Nanobody mutations against an AlpA family phage regulatory protein

The nanobody covers a patch of this Pseudomonadota AlpA family protein where a proline-rich loop meets a helix carrying acidic and aromatic side chains. All structures here, and every gain, loss or lack of change in binding, are computed estimates rather than measurements.

Target sequence: MPSAYQSTKDLCERFRCSSRTLFRRMRRADNPFPAPAIAHAGSFNLWDADEVSAWETHERERSRNALTSFPAAASLGGQP

Starting nanobody: EVQLVESGGGLVQAGGSLRLSCVASGITKPFRNSAWYRQPPGNERDWVATIAVTFTRYADSVKGRFTVSRDNAKNTLYLQMNSLEPEDTATYYCWDYYNGIWGQGTLVTVSS

The two are predicted to dock like this:
């Protein structure tokens, strides 16, 4: 199937975030949000849904790893 | 099938340079949003650099020393590593957001 495109509005609804948060994620150091597949000067941006899904999968993996390596948990938990 | 293959790793003295390559093979779209990660011995993968359509970003520990680039005519992503330090020792991986896959990695060892 061809990839669907998602607008800024679609992504804000999908992730329950503001557009400011979305663009901030694009500039983040670790696992930055992917750039739009179609971008124009101004506000019309479209993202490739598969790239967004891959980002989300990686973000979940990073969150899971952080929980198992969490420094506060290391002082409390039985980390080896 | 789609594969990412890293190369260019090896043993280098501190202060030296290496250029890593990541070649996409199989059926794939050109690189757009991609990244380099590294896994130091006995540690988790750490983010190194991202190359996107309109920007590049680097981890603070490599900023000014590493440069990410790509050549879409060759389906190749590059990482130029200068002023290498022992702390840069790791297996380096490329990541492609469209395909959601990792390469197999290339080992970089930086000796004092």

Residues are numbered sequentially along each chain, not by an antibody scheme. Each trial mutates the binder and is compared with the parent sequence, meaning the best design so far.

1. What does N33K do in CDR1, where binder Asn33 rests on target Pro34 and Ala35 and hydrogen-bonds to Glu51 and the Ala35 backbone? Computed binding goes down, and the starting design remains the parent sequence. The variant cannot be placed reliably, but lysine may be too long to reproduce asparagine's short-range hydrogen bonds.

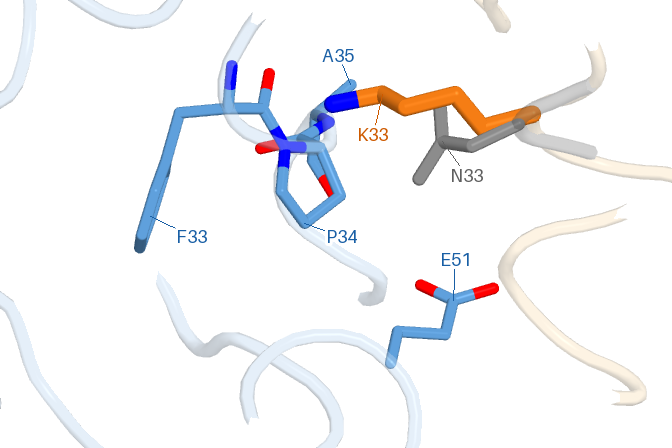
N33K overlaid on the parent pose near target Pro34, Ala35 and Glu51, with the old side chain gray, the new one orange and target residues blue. Dashes in these pictures mark polar contacts in a single prediction; the text follows the consensus of the predictions, so the two can differ.

2. Does N33L, closer in size, suit the same spot beside target Pro34, Ala35 and Glu51? It is predicted to be harmful and is dropped. Its placement is also uncertain. Leucine has no polar side-chain atoms, so the loss of the amide is a plausible cause.

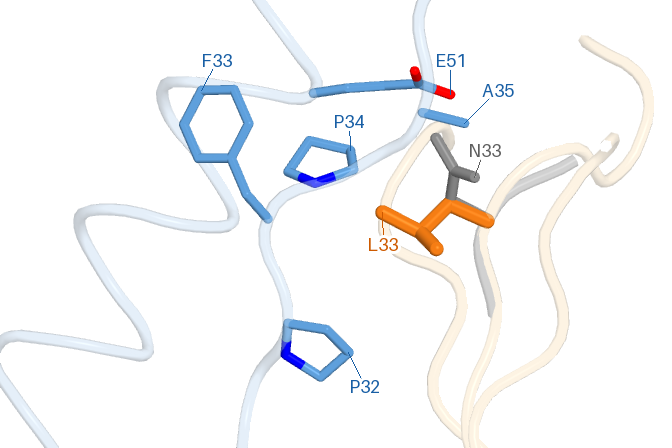
N33L overlaid on the parent pose near target Pro34, Ala35 and Glu51.

3. What about N33V+G100D, replacing that asparagine along with CDR3 Gly100, which only grazes target Ala54? The pair is computed to be unfavorable and is set aside. No dependable pose emerges. Valine again removes the amide, and aspartate brings negative charge toward an acidic helix, but their effects cannot be separated.

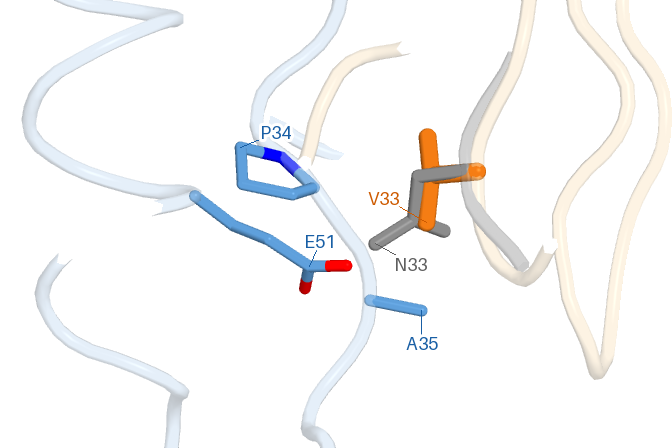
N33V overlaid on the parent pose near target Pro34, Ala35 and Glu51.

4. How does R32T fare, given that CDR1 Arg32 lies against target Ala37 and forms a salt bridge with Glu51? It is expected to hurt, so arginine stays. The model gives no firm arrangement, though a short, uncharged threonine cannot supply that salt bridge, which probably matters.

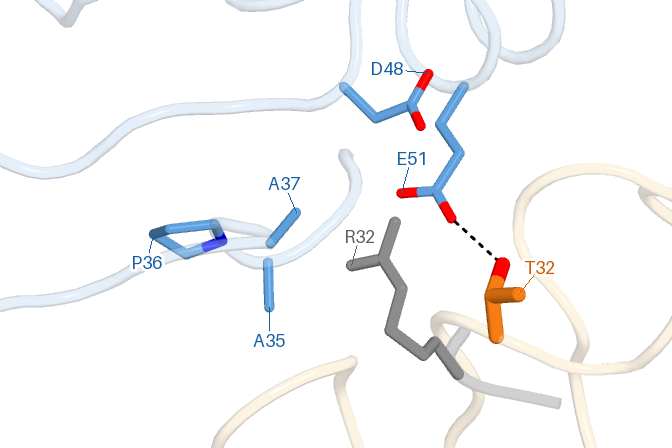
R32T near target Ala37, Asp48 and Glu51.

5. What follows from Y98N in CDR3, where the binder's tyrosine packs against target Asp48 and Glu51? Computed binding falls, and the mutation is discarded. The new contacts are uncertain; asparagine may be too small to cover Glu51.

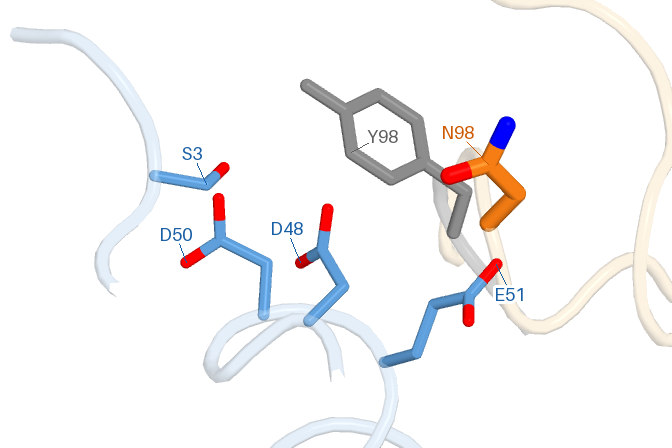
Y98N overlaid on the parent pose near target Asp48 and Glu51.

6. Next door, what does Y97Q do to a binder tyrosine that leans on target Trp55 and hydrogen-bonds to Asn31 and the Pro32 backbone? It is computed to be strongly favorable and enters the parent sequence. Gln97 keeps the Pro32 bond and Trp55 contact, gives up Asn31 and adds packing on Pro34. The binder shifts: its Arg32 trades packing on target Ala37 for packing on Glu51, and its Asn33 loses Pro34 and the Ala35 backbone bond. A slimmer polar side chain may let the loops settle together more comfortably.

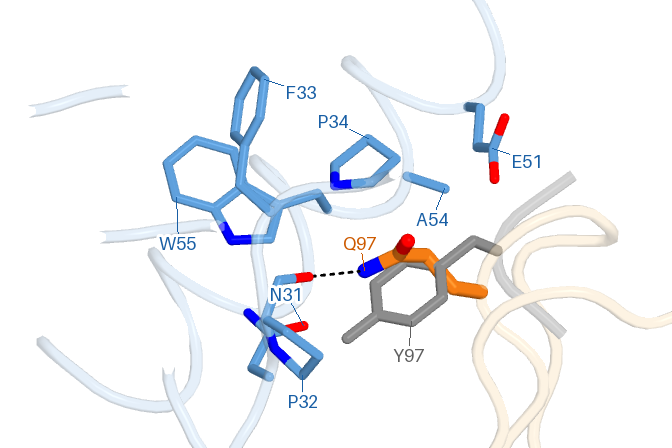
Y97Q near target Asn31, Pro32, Pro34 and Trp55.

7. What happens with N33I+W95N, when binder Asn33 now touches target Pro32 and CDR3 Trp95 lies against target His58? Computed binding drops sharply, and neither mutation is kept. The complex cannot be modelled with confidence. Losing either the amide or the broad tryptophan ring could be responsible.

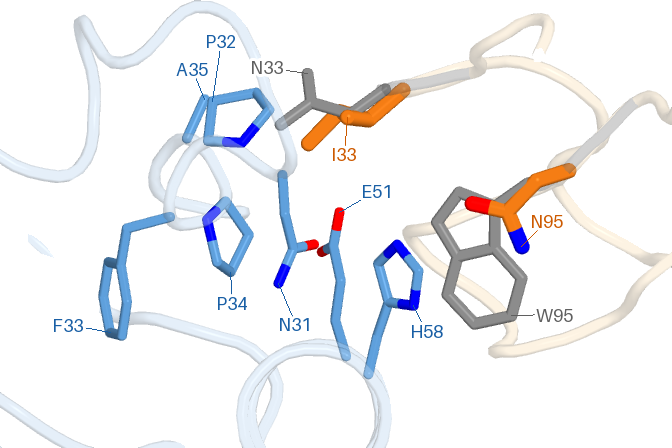
N33I+W95N overlaid on the parent pose near target Pro32, Pro34 and His58.

8. How does R32V+Q97I compare? Binder Arg32 now pairs with target Glu51 and hydrogen-bonds to the Ala35 and Pro36 backbone, while binder Gln97 bonds to the Pro32 backbone and touches Pro34 and Trp55. The pair is predicted to be very harmful and is rejected. No clear pose results, perhaps because neither hydrocarbon side chain can make those polar links.

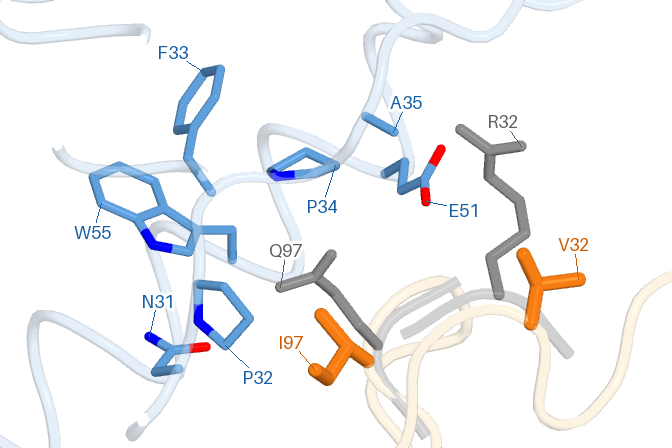
R32V+Q97I overlaid on the parent pose near target Pro32, Ala35, Glu51 and Trp55.

9. What comes of R57Q+Y98R, where CDR2 Arg57 touches target Ala29, and binder Tyr98 covers target Asp48 and Glu51 and hydrogen-bonds to Asp48? Computed binding goes up, and both mutations join the parent sequence. Gln57 still touches Ala29, while Arg98 packs only on Glu51, with no salt bridge seen. Elsewhere, binder Phe55 gains contact with target Ala29, and binder Trp95 hydrogen-bonds to target His58. These additions may explain the gain, but neither mutation can be credited alone.

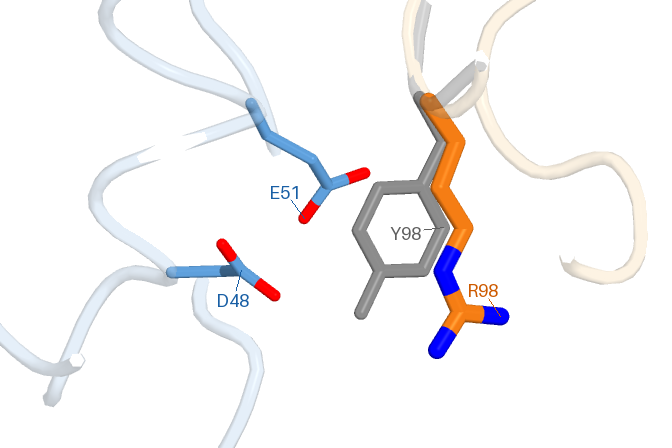
Y98R near target Asp48 and Glu51.

10. What does R98H do at this binder position, where arginine rests on target Glu51? It is expected to help and is carried forward. His98 packs on the same glutamate, so the contacts do not explain the improvement. A compact polar ring may simply fit well here.

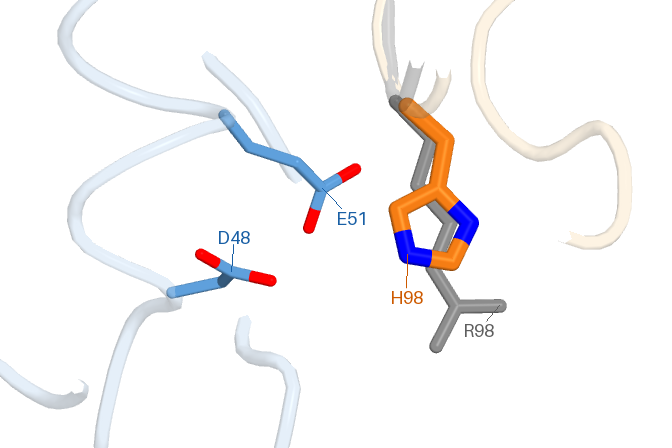
R98H near target Asp48 and Glu51, with the earlier binder overlaid on the new pose.

11. How does T54E+F55Y fare in CDR2, where Thr54 makes no lasting target contact and Phe55 packs on target Arg27, Ala29 and Pro32? The pair is computed to be unfavorable, leaving the parent sequence unchanged. Glu54 finds no steady partner either. Tyr55 keeps Arg27 and hydrogen-bonds to the target backbone at Met26 and Arg28, but leaves Ala29 and Pro32, while binder Val53 loses target Ala35. The new bonds may not repay the lost packing.

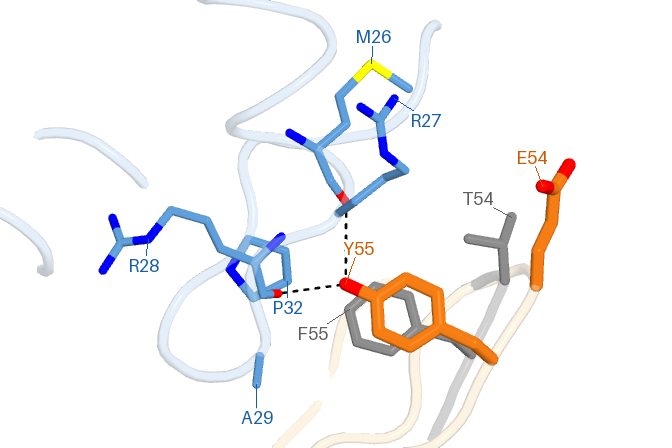
T54E+F55Y near target Met26, Arg27, Arg28, Ala29 and Pro32.

12. What does F55Y do alone to the binder ring lying on target Arg27, Ala29 and Pro32? Computed binding goes far down, so phenylalanine stays. Tyrosine makes the same backbone bonds and again loses Ala29 and Pro32, suggesting that its hydroxyl draws the ring off a useful nonpolar seat. The contacts do not explain why the decline is milder with T54E.

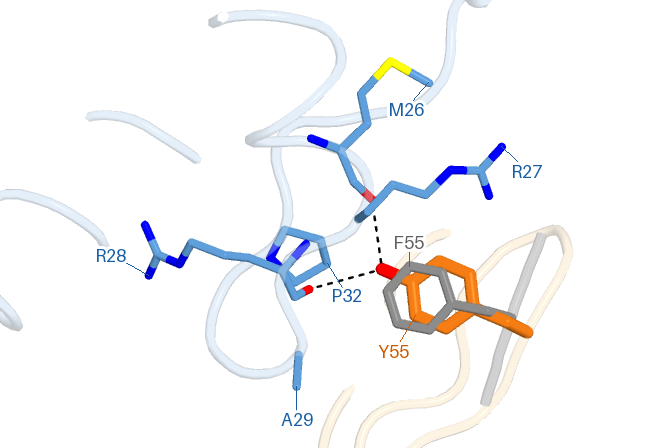
F55Y near target Met26, Arg27, Arg28, Ala29 and Pro32.

13. What about G100R, where the binder's glycine just brushes target Ala54? It is expected to hurt badly and is not kept. Arg100 packs on Ala54 but forms no salt bridge with the acidic helix. CDR3 may depend on glycine's small size or backbone freedom.

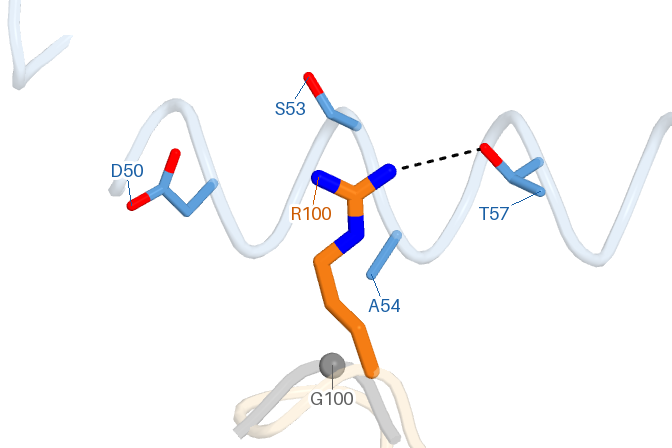
G100R near target Asp50, Ser53, Ala54 and Thr57.

14. What results from F55Y+H98F, changing the binder's ring on target Arg27, Ala29 and Pro32 together with its histidine on target Glu51? The pair is predicted to be very harmful and is dropped. The binding geometry is unresolved. F55Y alone could account for the decline, so little can be concluded about Phe98.

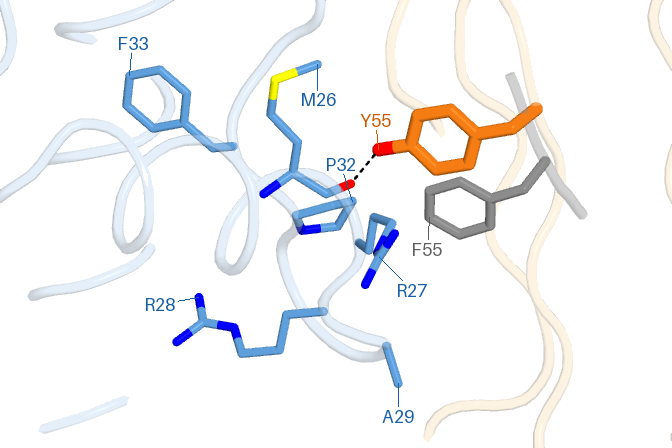
F55Y near target Arg27, Ala29 and Pro32.

15. How does T50G+F55W compare, given that CDR2 Thr50 hydrogen-bonds to the target's Ala29 backbone and touches Pro32, both also covered by binder Phe55? Computed binding falls steeply, and the parent sequence stands. No trustworthy pose is found. Glycine removes the threonine side chain and tryptophan may crowd the loop; either could be costly.

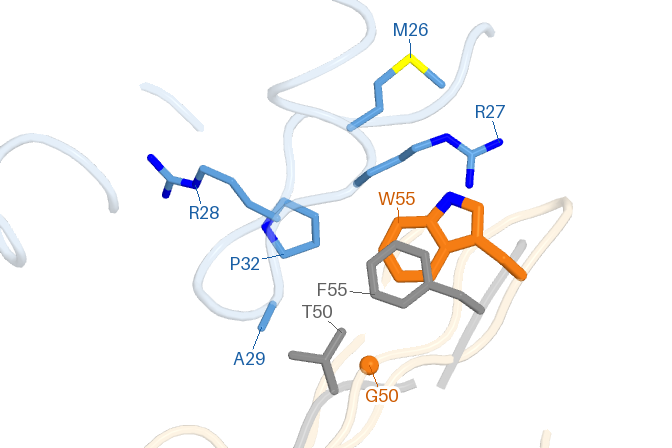
T50G+F55W near target Arg27, Ala29 and Pro32.

16. What does F55Y+H98Y do, putting tyrosine at the binder positions that face target Arg27, Ala29 and Pro32 and, separately, Glu51? It is computed to be strongly unfavorable and is set aside. Tyr98 keeps Glu51 and regains the Asp48 packing and hydrogen bond, but binder Trp95 loses target Ala54. Tyr55 again trades Ala29 and Pro32 for backbone bonds, which is probably enough to explain the decline.

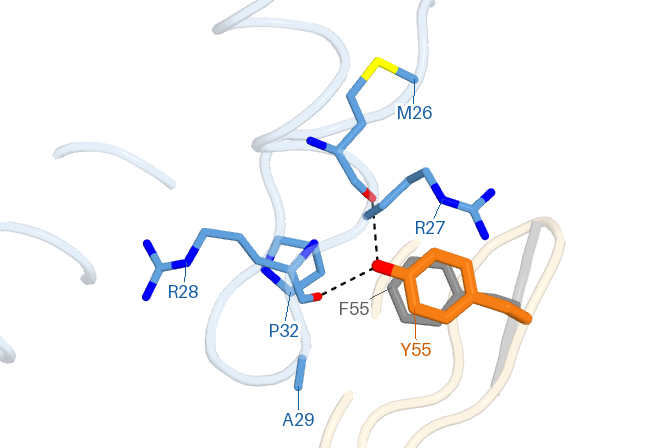
F55Y near target Met26, Arg27, Arg28, Ala29 and Pro32.

17. What follows from F55L+G100P, replacing the binder's ring on target Arg27, Ala29 and Pro32 and its glycine beside target Ala54? The pair is expected to hurt greatly and is rejected. Leu55 holds only Arg27, Pro100 packs on Ala54, and the binder shifts. Its Thr54 bonds to the target's Met26 backbone, its Gln97 packs on Glu51, and its His98 hydrogen-bonds to Glu51. However, binder Lys29 loses its salt bridge to target Asp50, and binder Asn33 and Trp95 leave Pro32 and Ala54, respectively. Reduced loop packing or a stiffer CDR3 could be the cause.

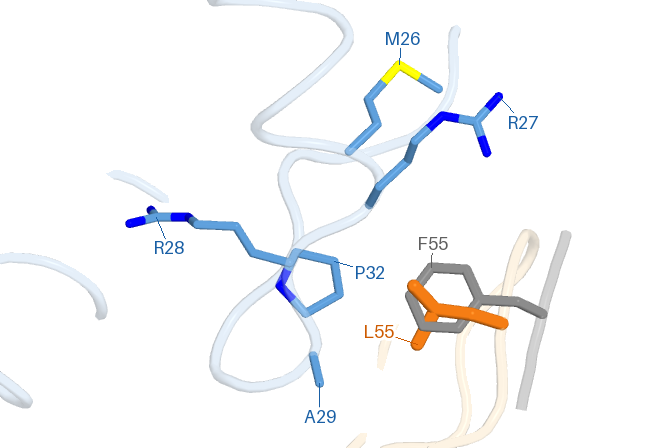
F55L near target Arg27, Ala29 and Pro32.

The best design overall comes from trial 10 and carries R57Q+Y97Q+Y98H. It is predicted to bind far better than the starting nanobody, with a confidently modelled interface.

Final nanobody: EVQLVESGGGLVQAGGSLRLSCVASGITKPFRNSAWYRQPPGNERDWVATIAVTFTQYADSVKGRFTVSRDNAKNTLYLQMNSLEPEDTATYYCWDQHNGIWGQGTLVTVSS

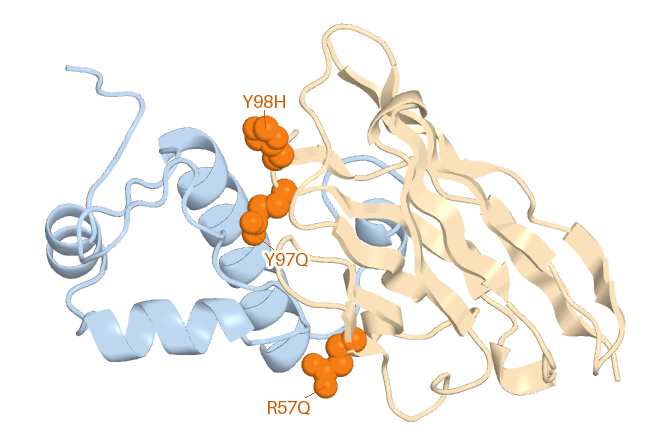
The final complex, with the target pale blue, the binder pale orange and side chains that differ from the start shown as orange spheres.

Along the target loop from Arg27 to Pro36, the predictions favor nonpolar packing combined with hydrogen bonds to the backbone. On the binder, that means phenylalanine at 55 over target Ala29 and Pro32, glutamine rather than tyrosine at 97, and asparagine at 33. Binder Thr50 and Gln57 also touch this loop, though neither is tested alone.

At the acidic helix, the predictions favor a long cationic side chain at binder position 32 to pair with target Glu51, histidine at 98 to pack on it, and glycine at 100. In the final model, binder Lys29 pairs with target Asp50, while binder Tyr37, Trp95 and Trp102 surround target His58. Framework residues Gln39, Glu44 and Arg45 meet target Phe70, a contact no trial probes.

The predictions argue against shortening binder Arg32, replacing Asn33 with lysine or a hydrocarbon side chain, putting asparagine at 98, enlarging Gly100 or adding a hydroxyl to Phe55. On this surface, new hydrogen bonds do not necessarily make up for the packing they displace.